Antibody design against integration host factor subunit beta

The target is bacterial integration host factor subunit beta: MNHRELAEEIRKNHGLSWAESSRILETVIETIREQLKQGHLVRLRNFGTFQARKSHGKIRAKFNASKNFFEL

The starting antibody Fv, numbered sequentially along each chain, is: VH: EVQLQQSGAELVKAGASVKLSCPASGLSIFYRAVHWVKQRPEQGLEWIGRIFAPIGTTKFDPKFQGKATITADTSSNTAYLQLSSLTSEDTAVYYCARLGVGNRMYWGQGTTLTVSS VL: DIQMTQSSSSFSVSLGDRVTITCKATEDIGGYLAWYQQKPGSAPRLLISGASTLLTGVPSRFSGSGSGKDYTLSITSLQTEDVATYYCQQDYSDVWTFGGGTKLEIK

Structure prediction before any mutation:
């Protein structure tokens, strides 16, 4: 499943236009990216946590699923 | 069963305003956009706009900007269309429509608005 | 805004005919096109979404196709209950637009 297919799920499940659905998905993605660039965590309830960490002088993004990720 | 029970026919004088209602049963209007569509006698369908309650946003066809206002009351599960400065061009049937489960589109029965001089 | 054009406003048809209704957009809408059926005195009924996805409960004699700017609705073996007006509608852009409609009439 790719970016277009994710935006399509928003469109068909909420009765929105393609253009608006694509912008919503882009906003979520860019918000997560920007928070991690500032050194902040992004914690999504019942889903997991995004964070940036340094390793060997490189910055990497990391996702840790919540303990109930597969139970929902 | 999902049902959109639109308000009854309206006869209103030119220059006045009217507020049409679209109460829904079965499913909450909160998570799905509610659309409004106009159809003049013997004419085609015209999209007016929609409201998406989770974000609290509306979108309109530019020709209805300033004419139409769309609101929602999630506690009563009702969407509203308000039309201002009524003219004979506003005489039409007004439908509300909402996406339901399985990509089904549910339509109200329509409200007939007649604008008199 | 994206304008939707249905080239024919009406067709005279016979029961059992194969009928094809066309719809053209002023720009590429990526297949984000719906087809509606409307009978006199009734609200529109959604038949097809996403250009070709038939909704549950719609007879299999209905089909949709197309891409880019050009789309079609086909009815094979026309039935009495298929006599109606058909509208295309794009949900690609924030401003949804309908075509002008194509009315089917029995000869």
């Amino acid at each position: 499943m790719n970016h277009r297919e994710l935006a399509e799920e928003i469109r068909k499940n909420h009765g929105l236009s393609w253009a608006e659905s694509s912008r919503i998905l882009e906003t979520v993605i860019e918000t997560i990216r920007e928070q991690l660039k500032q050194g902040h965590l992004v914690r999504l309830r019942n889903f997991g946590t995004f964070q940036a960490r340094k390793s060997h002088g490189k910055i990497r993004a990391k996702f840790n699923a919540s303990k109930n990720f597969f139970e929902l | 069963e999902v049902q959109l029970q639109q308000s009854g026919a309206e006869l209103v004088k030119a220059g006045a305003s009217v507020k049409l209602s679209c109460p829904a049963s079965g499913l909450s209007i909160f998570y799905r956009a509610v659309h409004w569509v106009k159809q003049r006698p013997e004419q085609g369908l015209e999209w007016i706009g929609r409201i998406f309650a989770p974000i609290g946003t509306t979108k309109f066809d530019p020709k209805f900007q300033g004419k139409a206002t769309i609101t929602a009351d999630t506690s009563s599960n009702t969407a509203y269309l308000q039309l201002s400065s009524l003219t004979s061009e506003d005489t039409a049937v007004y439908y509300c429509a909402r996406l339901g489960v399985g990509n089904r589109m549910y339509w109200g029965q329509g409200t007939t608005l007649t604008v008199s001089s | 805004d994206i304008q939707m054009t249905q080239s024919s406003s009406s067709f005279s048809v016979s029961l059992g005919d194969r009928v094809t209704i066309t719809c053209k957009a002023t720009e590429d809408i990526g297949g984000y096109l719906a087809w509606y059926q409307q009978k006199p005195g009734s609200a529109p009924r959604l038949l097809i979404s996403g250009a070709s996805t038939l909704l549950t409960g719609v007879p299999s004699r209905f089909s949709g196709s197309g891409s880019g700017k050009d789309y079609t609705l086909s009815i094979t073996s026309l039935q009495t209950e298929d006599v109606a007006t058909y509208y295309c509608q794009q949900d690609y852009s924030d401003v949804w637009t309908f075509g002008g409609g194509t009315k089917l009439e029995i000869k």

All structures and outcomes here come from computational prediction rather than measurement, and real binding may differ.

What happens with heavy-chain I55L and L99A plus light-chain Y32H? The candidate is superior by the score and becomes the template for further replacements. In CDR-H3, Ala99 only grazes target His14 and Gly15, where leucine sat snugly, but heavy-chain Gly102 and Asn103 gain hydrogen bonds to target Asn13 and Arg11. The smaller side chain may let the loop settle closer. Light-chain His32 retains the Arg4 hydrogen bond and Trp18 contact but no longer rests against Arg11, while heavy-chain Leu55 just reaches Glu20 and Ile24. No one replacement can be credited.

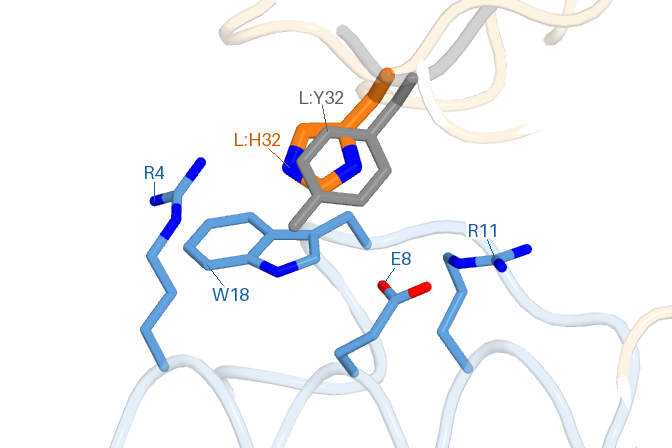
Light-chain Y32H, with the old side chain gray, the new one orange, and target Arg4, Glu8, Arg11 and Trp18 blue. Dashes in these pictures mark polar contacts in a single prediction; only those that persist from model to model count as bonds in the text.

How do light-chain D91S, Y92I and S93N fare? By the model, this candidate is far less likely to bind, and the template stands. It cannot be placed reliably, so its contacts are unknown. In the template's CDR-L3, Asp91 forms a salt bridge with target Arg11, Tyr92 lies against Trp18, and Ser93 contributes little. Losing both the charge and the ring is a plausible cause.

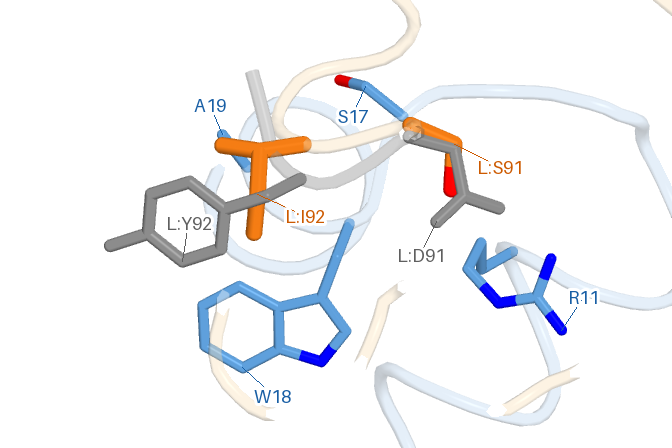
Light-chain D91S and Y92I, overlaid on the template's pose, with target Arg11, Ser17, Trp18 and Ala19.

What about heavy-chain Y31Q and F52L? The pair is predicted to be tolerated, with no clear gain, and is not kept. Position 31 in CDR-H1 bonds to target His14 through its backbone, which glutamine can do as well as tyrosine. In CDR-H2, Leu52 gives up phenylalanine's His14 contact but preserves the hydrophobic one with Leu16.

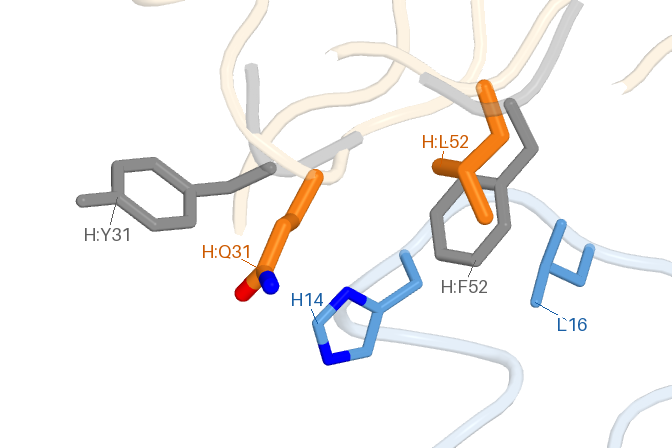
Heavy-chain F52L and Y31Q beside target His14 and Leu16.

What follows from light-chain G30E and W96F? They are predicted to be advantageous and enter the template. Where glycine only skimmed target Arg4, Glu30 in CDR-L1 supplies an opposite charge and forms a salt bridge. The smaller ring of Phe96 in CDR-L3 stays against Ser17 and trades Gly15 for hydrophobic Leu16. Either change could help.

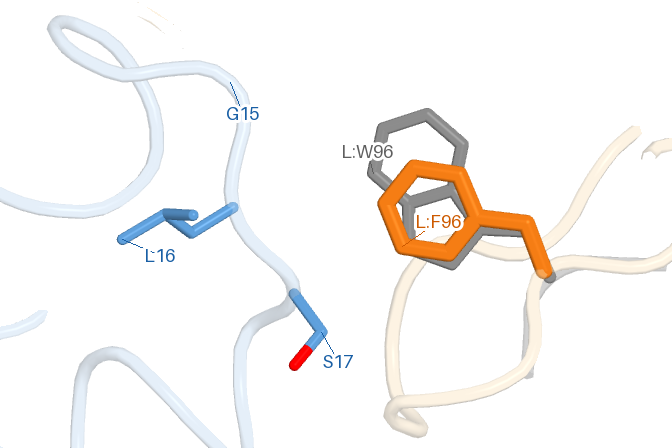
Light-chain W96F beside target Gly15, Leu16 and Ser17.

How does CDR-H2 respond to heavy-chain R50E, F52Y and L55F? The candidate is greatly inferior by the score and is dropped. The model finds no dependable placement for it. Arg50 had lain against target Leu16 and paired with Glu20, so glutamate may turn attraction into repulsion. The bulkier side chains at 52 and 55 could also contribute.

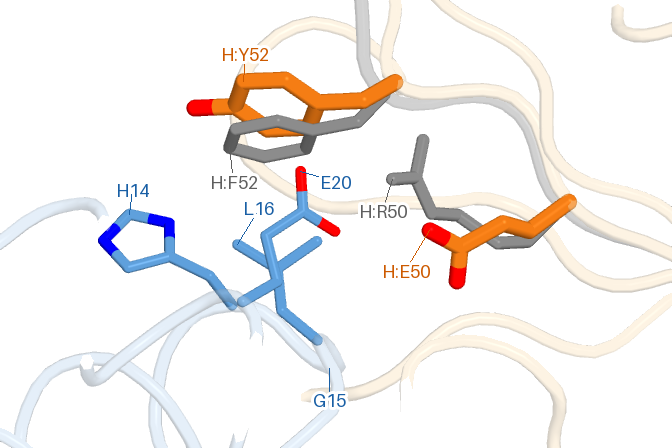
Heavy-chain F52Y and R50E, overlaid on the template's pose, with target His14, Gly15, Leu16 and Glu20.

What do light-chain Y92K, S93I and D94G do? They are predicted to be severely damaging and are discarded. Tyr92's contacts with target Trp18 and Ala19 vanish, as do Asp94's hydrogen bond to Ser17 and salt bridge to Arg23. The new residues merely brush Arg11, Gly15 or Leu16, and some heavy-chain contacts go too, suggesting that the antibody shifts without these anchors.

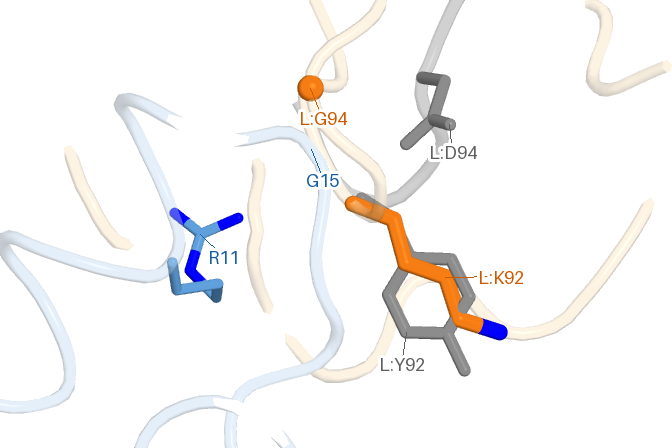
Light-chain Y92K and D94G, with the template overlaid on the new pose, near target Arg11 and Gly15.

And heavy-chain L55V with light-chain D94Y? The model makes this candidate less likely to bind, so the template remains. Shorter Val55 loses leucine's faint touch on the target. Tyr94 rests against target Ala19 and Glu20, but this apparently does not make up for aspartate's bonds to Ser17 and Arg23. Heavy-chain Arg50 and Phe52 also lose contact with Leu16 and His14, respectively.

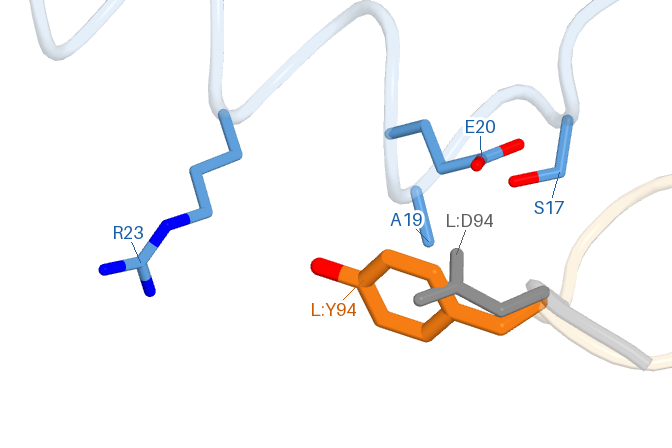
Light-chain D94Y among target Ser17, Ala19, Glu20 and Arg23.

What comes of heavy-chain R32G and V101R? The candidate is superior by the score and takes over as the template. Gly32 in CDR-H1 gives up arginine's hydrogen bond to the target Asn13 backbone and only grazes His14. Meanwhile the long Arg101 in CDR-H3 lies against Asn13, which valine hardly reached. With heavy-chain Ala33 also losing its Gly15 contact, the contacts do not clearly explain the gain.

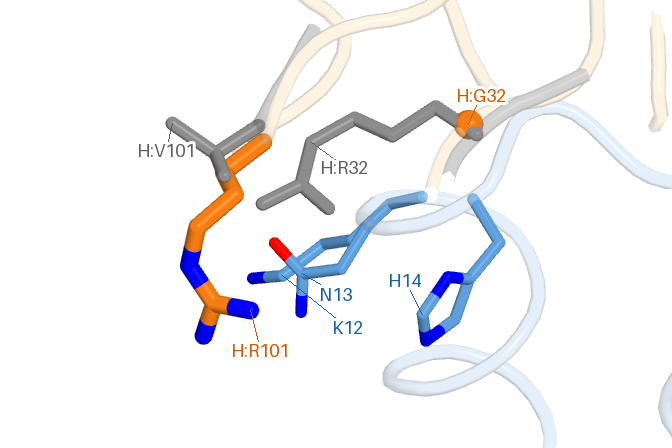
Heavy-chain V101R and R32G near target Lys12, Asn13 and His14.

How do heavy-chain F52Y and L55D perform with light-chain D94N? Binding is much less likely by the model, and none is retained. Tyr52 adds a hydrogen bond to target His14, but charged Asp55 abandons the hydrophobic contact that Leu55 makes with Ile24 in this template. Neutral Asn94 still bonds to Ser17 but cannot form the Arg23 salt bridge. These losses seem to outweigh the new bond.

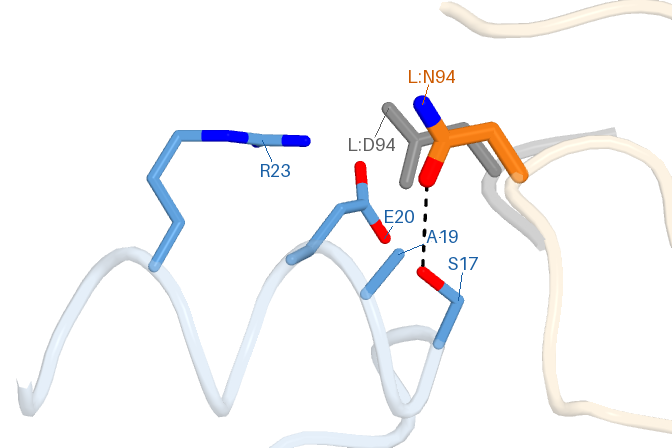
Light-chain D94N among target Ser17, Ala19, Glu20 and Arg23.

What is the effect of light-chain H32K and F96W? The candidate is about level by the score, leaving the template unchanged. Lys32 keeps the contact with target Trp18 and exchanges the Arg4 hydrogen bond for a salt bridge with Glu8, though proximity to positive Arg11 may offset it. Trp96 keeps Leu16 and touches Gly15 in place of Ser17.

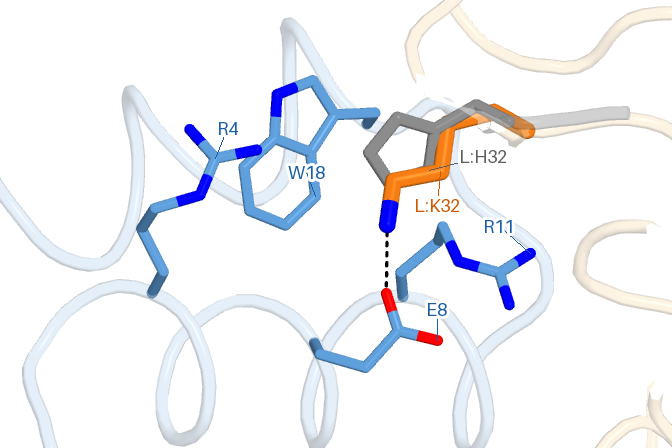
Light-chain H32K among target Arg4, Glu8, Arg11 and Trp18.

What if heavy-chain R50G and L55H accompany light-chain D94N? The combination is predicted to be highly damaging and is set aside. Gly50 has no side chain to reach target Leu16 or Glu20, and His55 leaves Ile24 for a faint touch on Glu20. Asn94 holds Ser17 but not Arg23. Losing salt bridges to both Glu20 and Arg23 probably matters.

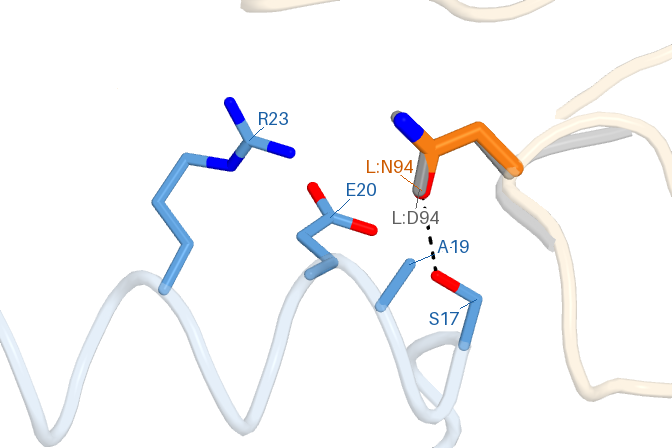
Light-chain D94N with target Ser17, Ala19, Glu20 and Arg23.

Where do heavy-chain F52R and light-chain Y92N lead? To a candidate far inferior by the score, which is not adopted. Arg52 stays against target Leu16 and gains a salt bridge with Glu20, but loses His14. Asn92 preserves the backbone hydrogen bond to Ala19 but has no ring to lay against Trp18. Heavy-chain Leu55 also leaves Ile24. The added charge pair seems a poor substitute for this packing.

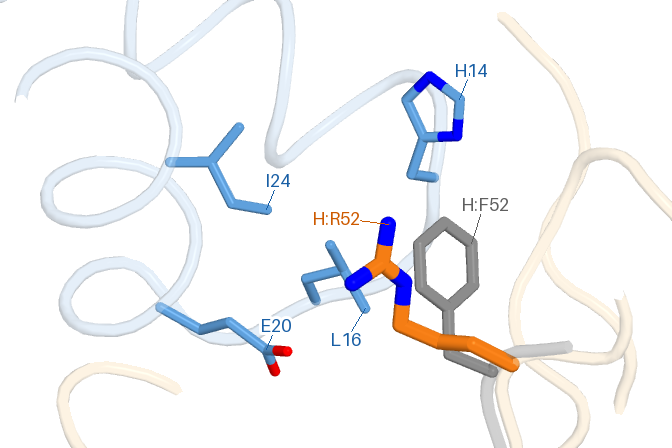
Heavy-chain F52R near target His14, Leu16, Glu20 and Ile24.

How about heavy-chain F52K and N103W? The model finds binding far less likely, and the template stays. Lys52 also trades target His14 for a Glu20 salt bridge, perhaps of little value since heavy-chain Arg50 already pairs there. Trp103 still touches Lys12 but loses asparagine's hydrogen bonds to Arg11 and the Lys12 backbone. New light-chain contacts with Arg4 and Arg11 do not appear to compensate.

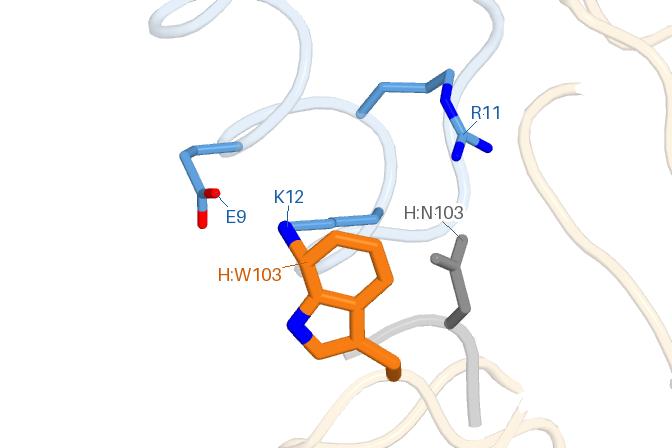
Heavy-chain N103W near target Glu9, Arg11 and Lys12.

What results from heavy-chain R50F with light-chain D94N? The pair is predicted to be very damaging and is left out. Phe50 maintains the contact with target Leu16, and Asn94 hydrogen-bonds to Ser17 and Glu20, yet both salt bridges, to Glu20 and Arg23, disappear. This suggests that charge matters at one or both positions, beyond packing and hydrogen bonding.

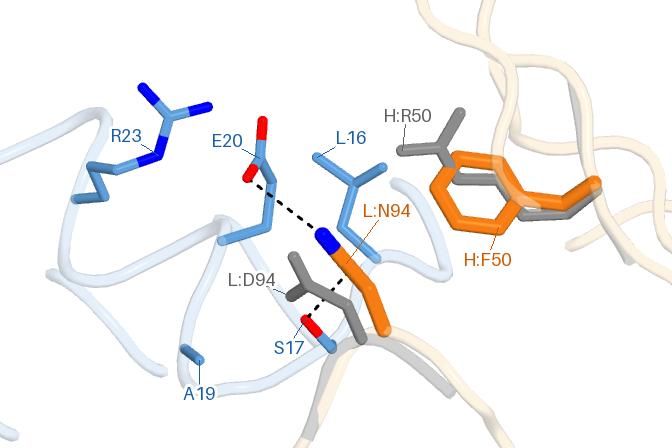
Light-chain D94N and heavy-chain R50F with target Leu16, Ser17, Ala19, Glu20 and Arg23.

What do heavy-chain G32E and G100I bring? The candidate is inferior by the score and is not carried forward. Like the glycines they replace, Glu32 and Ile100 touch the target only lightly, around Asn13. However, heavy-chain Arg101 loses its Asn13 contact and Gly102 its backbone hydrogen bond to Lys12, so the added bulk may disturb CDR-H3.

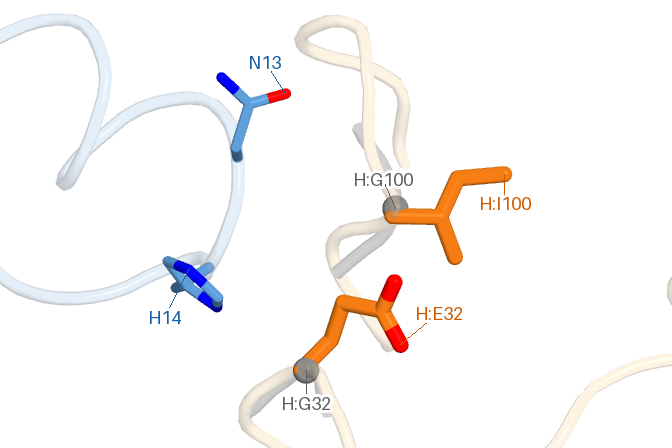
Heavy-chain G100I and G32E near target Asn13 and His14.

Which design ranks highest overall? It carries heavy-chain R32G, I55L, L99A and V101R with light-chain G30E, Y32H and W96F. By the model, it is far more likely to bind than the starting antibody, and its interface is predicted with confidence.

Its sequence is: VH: EVQLQQSGAELVKAGASVKLSCPASGLSIFYGAVHWVKQRPEQGLEWIGRIFAPLGTTKFDPKFQGKATITADTSSNTAYLQLSSLTSEDTAVYYCARAGRGNRMYWGQGTTLTVSS VL: DIQMTQSSSSFSVSLGDRVTITCKATEDIEGHLAWYQQKPGSAPRLLISGASTLLTGVPSRFSGSGSGKDYTLSITSLQTEDVATYYCQQDYSDVFTFGGGTKLEIK

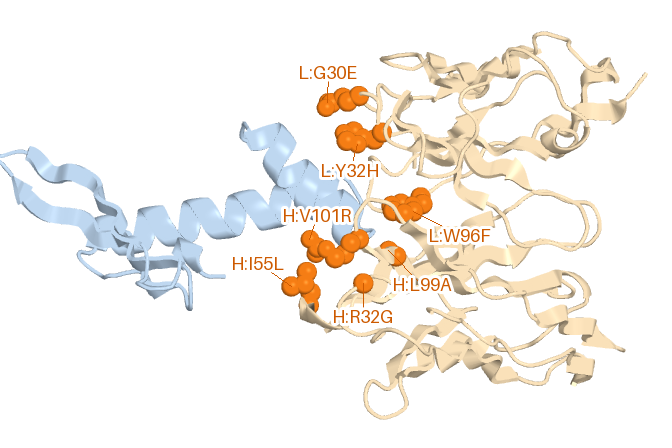
The final complex, with the target pale blue, the antibody pale orange and side chains that differ from the start as orange spheres.

What does this target want from a binder? Since replacements always came in groups, individual preferences are inferences. The predictions favor complementary charges: light-chain Glu30, Asp91 and Asp94 against target Arg4, Arg11 and Arg23, and heavy-chain Arg50 against Glu20. They favor an aromatic light-chain Tyr92 against Trp18, and hydrophobic side chains at heavy-chain 52 and light-chain 96 for Leu16 and at heavy-chain 55 for Ile24. Small residues at heavy-chain 32, 99 and 100 appear to suit the stretch from Arg11 to Gly15, where heavy-chain Tyr31, Ala33, His35, Gly102 and Asn103 make hydrogen bonds and Arg101 adds packing. Heavy-chain 31 and light-chain 32 allow some variety.

The predictions disfavor removing the charge at heavy-chain 50 or light-chain 91 or 94, losing the ring at light-chain 92, placing charge at heavy-chain 52 or 55, and adding bulk at heavy-chain 100 or 103.